The 8.4 kDa cro protein presents a binder with a mixed chemical problem. At the site considered here, short helices and loops place lysines and arginines beside a glutamate, hydrophobic side chains and exposed backbone groups. A binder covering this surface has to make up for the water it strips from the polar atoms while also fitting the nonpolar ones.

The target sequence is: MNEVTFGEVIKSVRVSVVADVCGLTPKAIYKWLERGSLPRTEFTGETEYADKIAKASGGKYSAAQIRRIGKQQFVM

The binder is a nanobody, numbered sequentially along its chain rather than by an antibody scheme, and it starts as: QVQLVETGGGLVQPGGSLRLSCTASGFTFSRSSMNWVRQAPGKGLEWLSGIGYKGNNTYYVDSVKGRFTISRDNAKNTLYLQMNSLQPDDTAVYFCARNSPGSREDPDELAYWGQGTQVTVSS

Predicted complex (target, then binder):
């Protein structure tokens, strides 16, 4: 039994809710799901999407957990 | 008009070091996340490193972690890349790039790029 995936977290909170709380369109969230990760801006500190998703989950997932599972290899 | 100008490239022997600079104008540099990207001959673009506004949040791809250090001087509107332990595989054109401001559809987009500076690592 392994840790929940990034995709499972986003689907649990629902794409429309994640988009709304992050101030993005659903298209942006589908791009995150396609690559399995949060955007680079989350890791350079420009954005706090993981915090917003964690809050929208009612505390089911922490921001630290979401960042950990949503980290990508940073390919173009 | 946004302008990014890279300097500091050149020819260096394997194991050598170079420091790249990127001078920015035409936007509020101190409020922008900045990136280094490279393109080796005949290859695609490779994102290397990013840095947040204040300079304390830095990120690196594994292949350069420990060898390259990104930094910024907001007073001089300048982004830096210190490259140590250079290898022939680091030969590329190096670009600085700015994230697209306010994209609601692609927060990862790099909308503004410099002309690049050539780094050649050869004995």

All structures and effects on binding described here are computed rather than measured, and may be mistaken.

In the starting complex, the nanobody's third binding loop, CDR3, uses residues 104 to 108 to cover target Leu24, Thr25 and Pro39 and to pair with target Lys27, Lys31 and Arg35. CDR1 and CDR2 meet the target's stretch from Phe43 to Glu46. Each round makes one or two swaps in the binder and is compared with the reference, the best design up to that point.

Round 1 makes p.Asn35Asp in CDR1, and computed binding goes down. Binder Asn35 only grazes target Arg40, and with aspartate there the model finds no reliable placement for the nanobody. An acid near an arginine looks attractive, but a charge that loses water without gaining a close partner is costly, which may be what happens here.

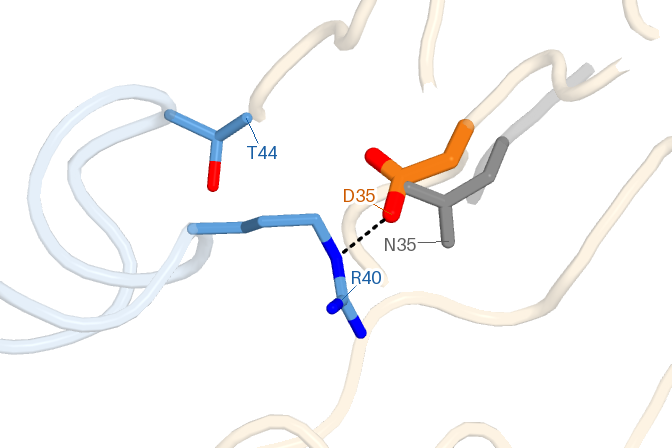
The p.Asn35Asp swap beside target Arg40 and Thr44, with the old side chain in gray, the new one in orange and target residues in blue. Each close-up shows one of several predicted models, with close polar atoms joined by dashes; the discussion ignores those that don't recur across predictions.

Round 2 combines p.Ser33Thr in CDR1 with p.Ser103Asn in CDR3, and the design is more likely to bind, by the model. Threonine keeps the serine's hydrogen bond to target Glu46 and, with an extra methyl group, also rests against target Thr44. Binder residue 103 merely brushes target Leu24 before and after. The added packing is a plausible cause, though neither swap is tested alone. Both enter the reference.

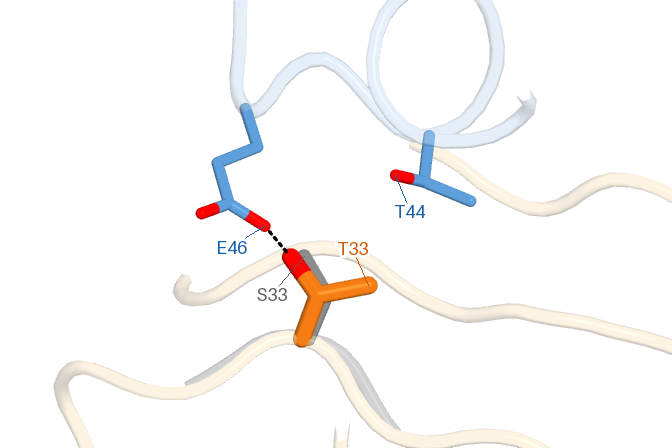
The p.Ser33Thr swap with target Thr44 and Glu46.

In round 3, p.Asn57Ile in CDR2 and p.Arg104Val in CDR3 send computed binding sharply down. In the reference, binder Asn57 hydrogen-bonds to the backbone of target Thr44. Binder Arg104 hydrogen-bonds to the backbone of target Gly23, lies along Leu24 and Thr25, and pairs its own backbone with that of Thr25. Neither new side chain can form hydrogen bonds, and the variant has no dependable modelled position. This round alone cannot divide the blame.

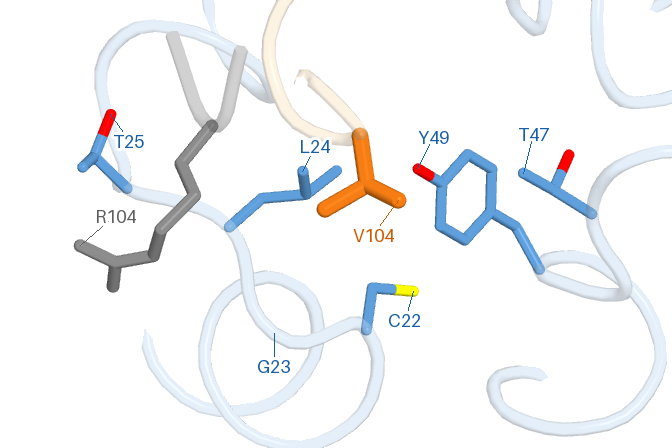
The p.Arg104Val swap, laid onto the reference pose, near target Gly23, Leu24, Thr25 and Tyr49.

Round 4 brings p.Gly52Gln in CDR2 and p.Glu109Gln in CDR3, leaving the design less likely to bind, by the model. Binder Gly52 hardly reaches target Thr44, whereas glutamine hydrogen-bonds to the backbone of target Gly45 and leans on Glu46. Binder residue 109 has no lasting contact either way. Binder Tyr59 and Asn99 gain hydrogen bonds, but binder Thr33 and Asn57 lose their packing against target Thr44, and binder Tyr53 loses its packing against target Glu46. The new polar contacts may not repay the loss of close fit.

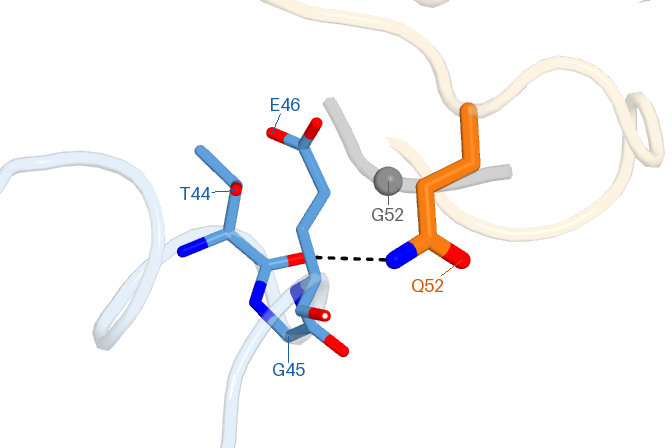
The p.Gly52Gln swap with target Thr44, Gly45 and Glu46.

With p.Asn103Pro and p.Arg104Gly in round 5, computed binding falls steeply. Binder Asn103 has little contact to lose, but glycine removes the whole side chain that spans target Gly23 to Thr25. Proline restricts the backbone while glycine loosens it, so CDR3 could also change shape. The predicted complex is too uncertain to show whether it does.

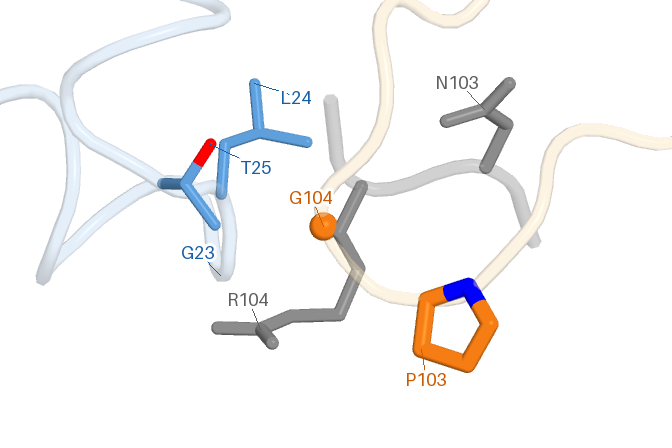
The p.Asn103Pro and p.Arg104Gly swaps with target Gly23, Leu24 and Thr25.

Round 6 tests p.Asn57Ile alone, and computed binding is essentially unchanged. Isoleucine gives up the hydrogen bond to the backbone of target Thr44 but still sits against Thr44 and Gly45. That bond therefore seems dispensable, which points to p.Arg104Val as the main trouble in round 3. The reference keeps Asn57.

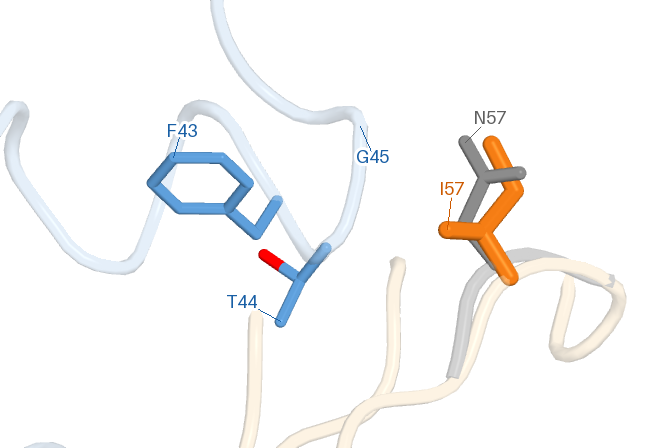
The p.Asn57Ile swap with target Phe43, Thr44 and Gly45.

Round 7 pairs p.Gly52Ser with p.Asp108Arg, and the model rates the variant far less likely to bind. Asp108, in the binder's CDR3, forms salt bridges with target Arg35 and Arg40, nestles against Pro39 and Arg40, and makes backbone-involving hydrogen bonds with Arg40. Arginine puts a long, positive side chain into this positive patch, and no trustworthy pose emerges. Repulsion is a likely cause, although the serine may contribute.

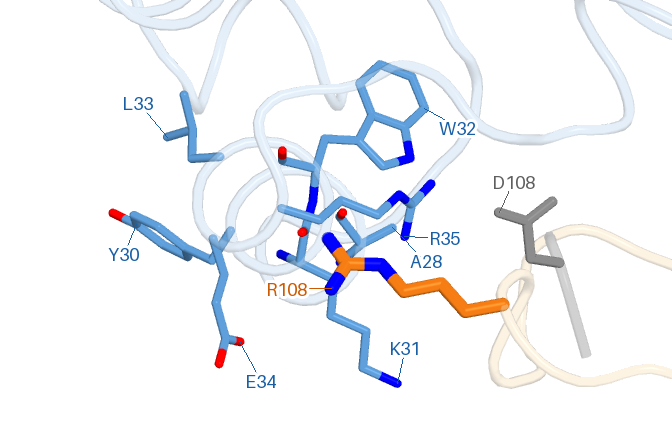
The p.Asp108Arg swap, laid onto the reference pose, near target Ala28, Lys31, Trp32 and Arg35.

In round 8, p.Gly50Glu in CDR2 and p.Asp108Gln lower computed binding greatly. Glutamine can still hydrogen-bond, but it lacks the charge that pairs with target Arg35 and Arg40. Glutamate meanwhile adds bulk and charge where binder Gly50 just skims target Thr44. Either change could explain why the model cannot settle on a complex.

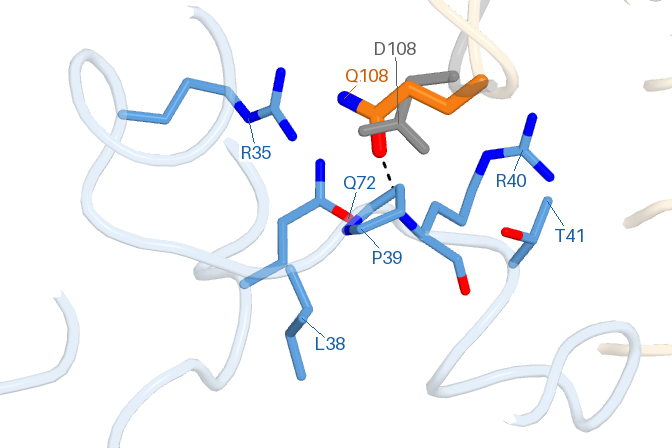
The p.Asp108Gln swap with target Arg35, Pro39, Arg40 and Thr41.

Round 9 changes neighbours in CDR3, p.Asp106Gly and p.Pro107Ser, and the design becomes much less likely to bind, by the model. Binder Asp106 forms a salt bridge with target Lys31, while the ring of binder Pro107 fits against target Leu24, Pro39 and Tyr49. The swaps remove a charge, a nonpolar surface and a backbone restraint at once. The resulting pose is unreliable, and these effects cannot be separated.

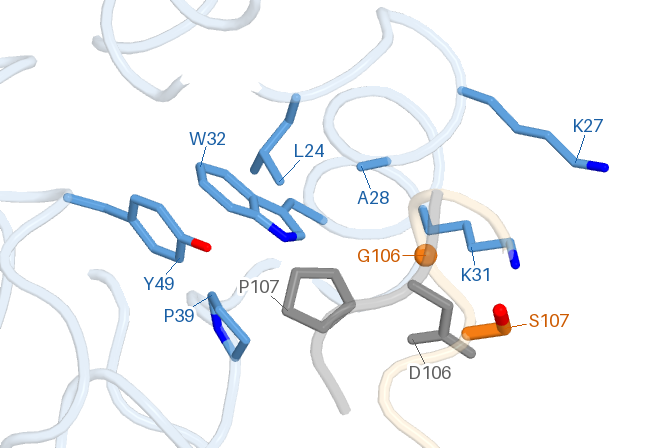
The p.Asp106Gly and p.Pro107Ser swaps, laid onto the reference pose, near target Leu24, Lys31, Pro39 and Tyr49.

Round 10 makes p.Thr58Pro in CDR2, and computed binding goes up by a large margin. Neither side chain holds a steady contact with the target, so the effect appears indirect. Binder Thr33 shifts its packing from target Thr44 to Glu46. Binder Asp108 gains a hydrogen bond to the backbone of target Thr41 and loses its salt bridge with target Arg40. Proline may steady the end of CDR2 in a useful shape, but these modest exchanges do not explain the size of the gain. Pro58 joins the reference.

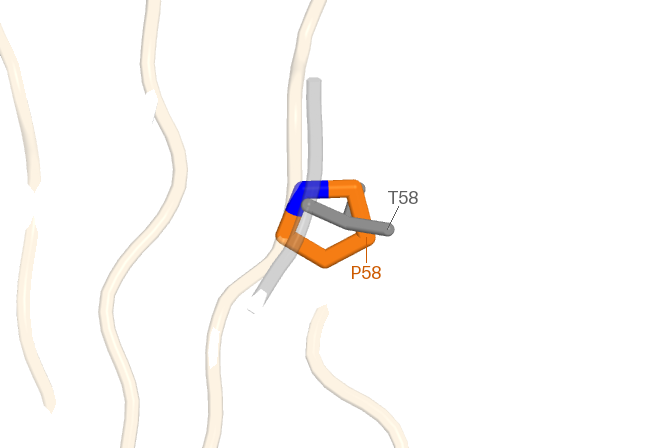
The p.Thr58Pro swap, with no target residue close enough to be drawn.

In round 11, p.Arg31Asp in CDR1 and p.Arg104Asp make binding far less likely, by the model. Binder residue 31 has no steady target contact in either form. Binder Asp104 keeps the backbone pairing with target Thr25 and still touches Leu24, but loses the Gly23 hydrogen bond and the packing against Thr25. Further along, binder Pro107 leaves target Tyr49, and binder Asp108 trades its bond to target Thr41 for the Arg40 salt bridge. Binder Lys65 also comes near the like charge of target Lys71. The disturbance seems to spread well beyond the swapped residues.

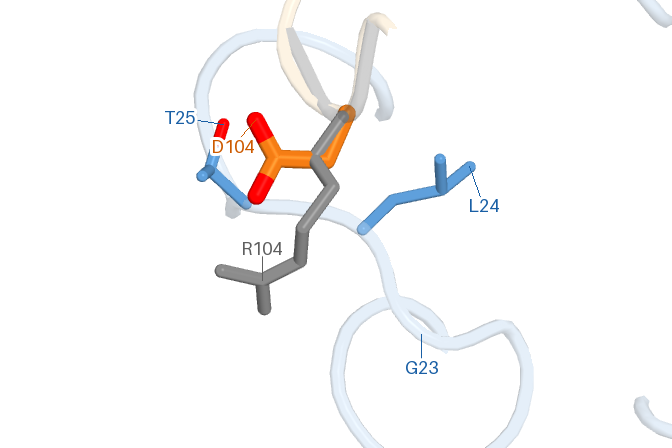
The p.Arg104Asp swap with target Gly23, Leu24 and Thr25.

Round 12 tries p.Gly52His, and computed binding drops. The histidine ring settles against target Glu46, while binder Thr33 and Tyr53 lose their packing on that residue and binder Asp108 loses its bond to target Thr41. New contacts from binder Asp108 and Leu110 to target Arg40 apparently do not compensate. As in round 4, a large side chain at position 52 seems to gain contact at its neighbours' expense.

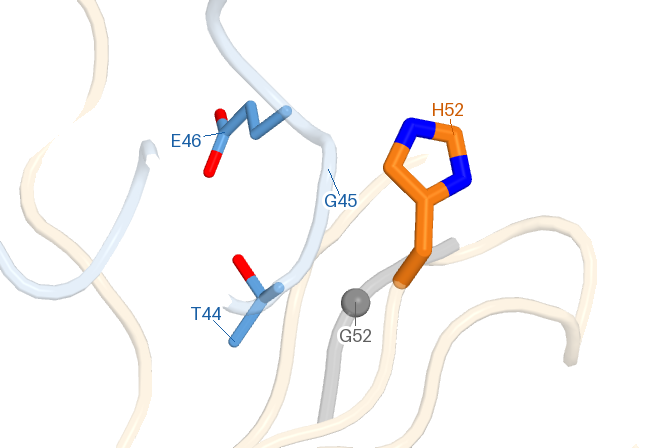
The p.Gly52His swap with target Thr44, Gly45 and Glu46.

Round 13 joins p.Arg104Leu to p.Glu105Trp, and the variant is far less likely to bind, by the model. Binder Glu105 lies against target Thr25 and Lys27 and forms a salt bridge with the lysine. Tryptophan cannot replace that charge, nor can leucine supply the arginine's hydrogen bond to target Gly23. No credible pose results, suggesting that hydrophobic bulk is a poor substitute along this polar edge.

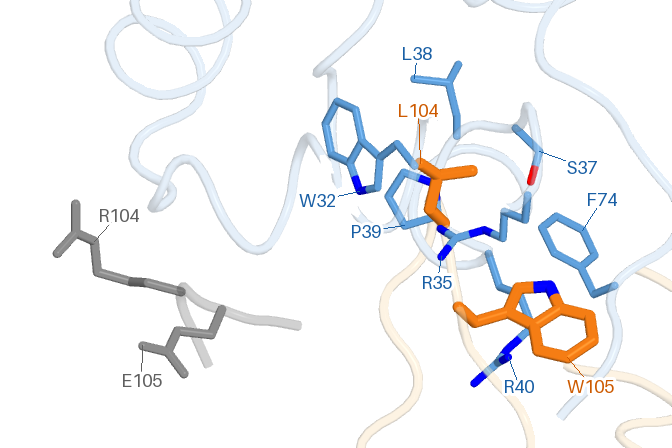
The p.Arg104Leu and p.Glu105Trp swaps, laid onto the reference pose, with target Trp32, Arg35, Pro39, Arg40 and Phe74.

In round 14, p.Arg104Gly by itself takes computed binding a long way down. Glycine could in principle still pair its backbone with target Thr25, yet without the side chain that runs from target Gly23 to Thr25 the model cannot place the binder with confidence. Losing the arginine is enough to do this, without the accompanying proline of round 5.

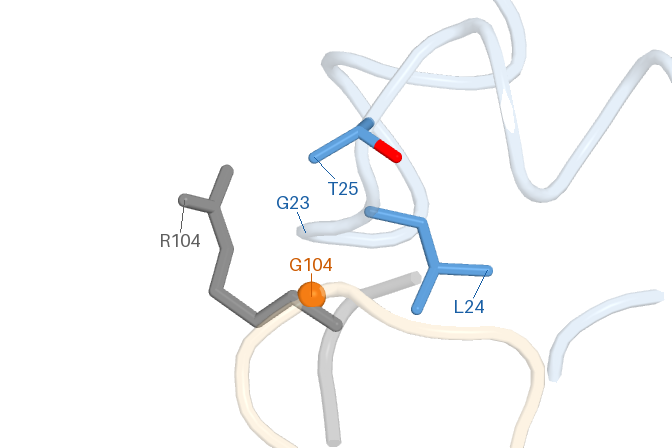
The p.Arg104Gly swap with target Gly23, Leu24 and Thr25.

Round 15 introduces p.Arg31Glu in CDR1 and p.Tyr53His in CDR2, and computed binding declines. Binder residue 31 again makes no lasting contact. At position 53, the tyrosine's packing against target Glu46 gives way to a hydrogen bond from histidine. The broader ring may be worth more than that bond, though the charge reversal at 31 could also matter.

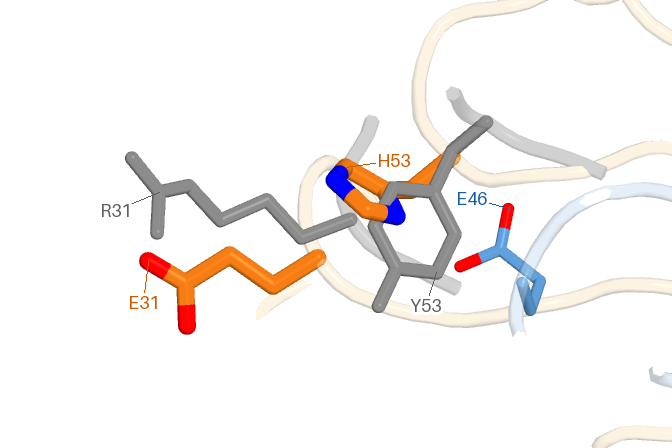
The p.Arg31Glu and p.Tyr53His swaps with target Glu46.

Round 16 isolates p.Arg104Asp, and the model finds binding much less likely. As in round 11, aspartate keeps contact with target Leu24 and the Thr25 backbone but loses the Gly23 bond and the Thr25 packing. Binder Pro107 again parts from target Tyr49, and binder Asp108 from target Thr41. These losses need no swap at 31, and they suggest that the long arginine helps seat the rest of CDR3.

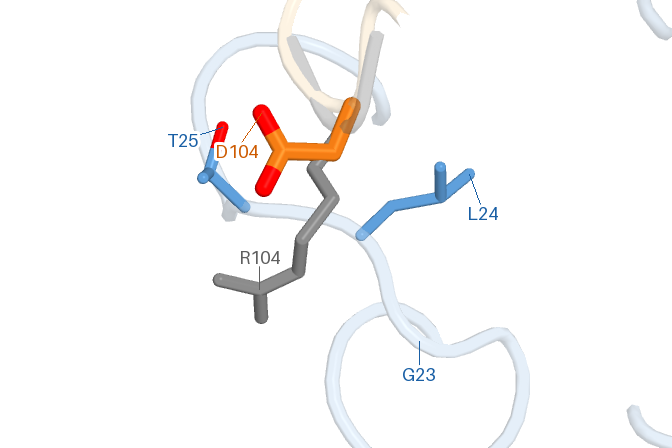
The p.Arg104Asp swap beside target Gly23, Leu24 and Thr25.

With p.Pro107Asp and p.Asp108Leu in round 17, computed binding plunges. A charge replaces the proline that faces target Leu24, Pro39 and Tyr49, and a hydrocarbon replaces the acid that faces target Arg35. The loop's net charge is the same, yet the complex is no longer well defined. Where the acid sits evidently matters, although the two swaps cannot be judged apart.

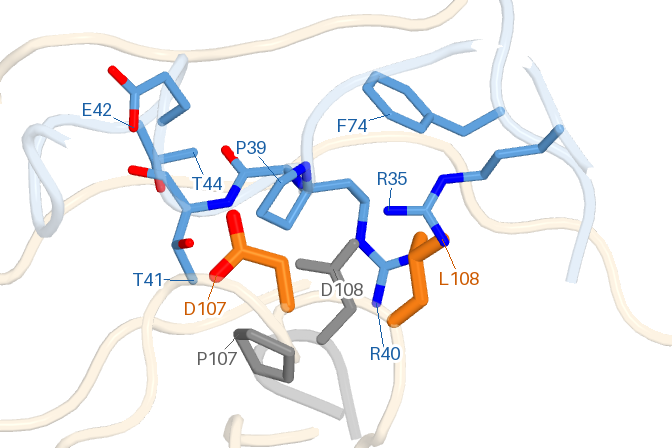
The p.Pro107Asp and p.Asp108Leu swaps, laid onto the reference pose, near target Arg35, Pro39, Arg40 and Thr41.

Round 18 combines p.Asn57Ile with p.Gly102Asp in CDR3, and computed binding goes up. In this reference binder Asn57 only rests against target Thr44, so isoleucine keeps that contact with no hydrogen bond to lose. Binder residue 102 has no steady contact before or after, while binder Tyr59 gains packing against target Arg40. An extra acid might suit this basic surface, or isoleucine might fit better beside binder Pro58, but the contacts do not decide between them. Both swaps are kept.

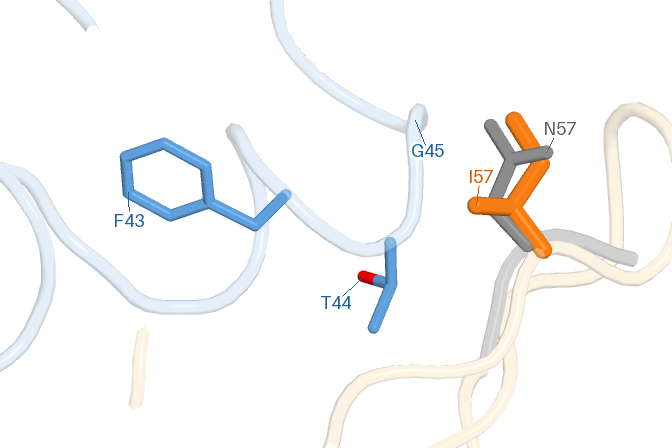
The p.Asn57Ile swap beside target Phe43, Thr44 and Gly45.

The round 18 design ranks highest in the series and is far more likely to bind than the start, by the model, with a confidently predicted interface. It carries p.Ser33Thr, p.Asn57Ile, p.Thr58Pro, p.Gly102Asp and p.Ser103Asn.

Its sequence is: QVQLVETGGGLVQPGGSLRLSCTASGFTFSRSTMNWVRQAPGKGLEWLSGIGYKGNIPYYVDSVKGRFTISRDNAKNTLYLQMNSLQPDDTAVYFCARNSPDNREDPDELAYWGQGTQVTVSS

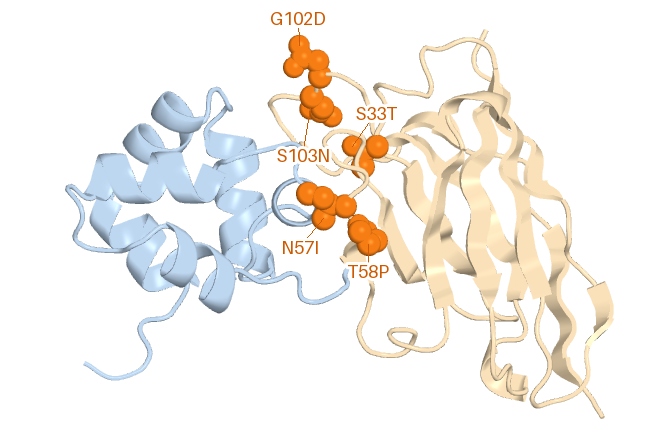
The whole final complex, with the target in pale blue, the binder in pale orange and the side chains that differ from the start as orange spheres.

Against this target, the predictions favor an interface carried by binder residues 104 to 108. They favor arginine at 104, lying along target Leu24 and Thr25, and since its Gly23 hydrogen bond is absent from the final complex, its length and packing may count for more than that bond. They favor acids at 105, 106 and 108, facing target Lys27, Lys31 and Arg35 respectively, and proline at 107 against target Leu24, Pro39 and Tyr49. Only position 104 is tested alone, so the case for the other four rests on paired swaps.

Around this core, the highest-ranked binder has Thr33 and Tyr53 against target Glu46, Ile57 against target Thr44, and Tyr59 against target Arg40, Phe43 and Lys71, with framework residues covering target Arg40 and Phe74. The predictions strongly favor proline at binder position 58, despite its lack of steady contact. They weigh against large side chains at binder position 52, aspartate at binder position 35, and CDR3 changes that remove Arg104 or move the acids away from their positive partners.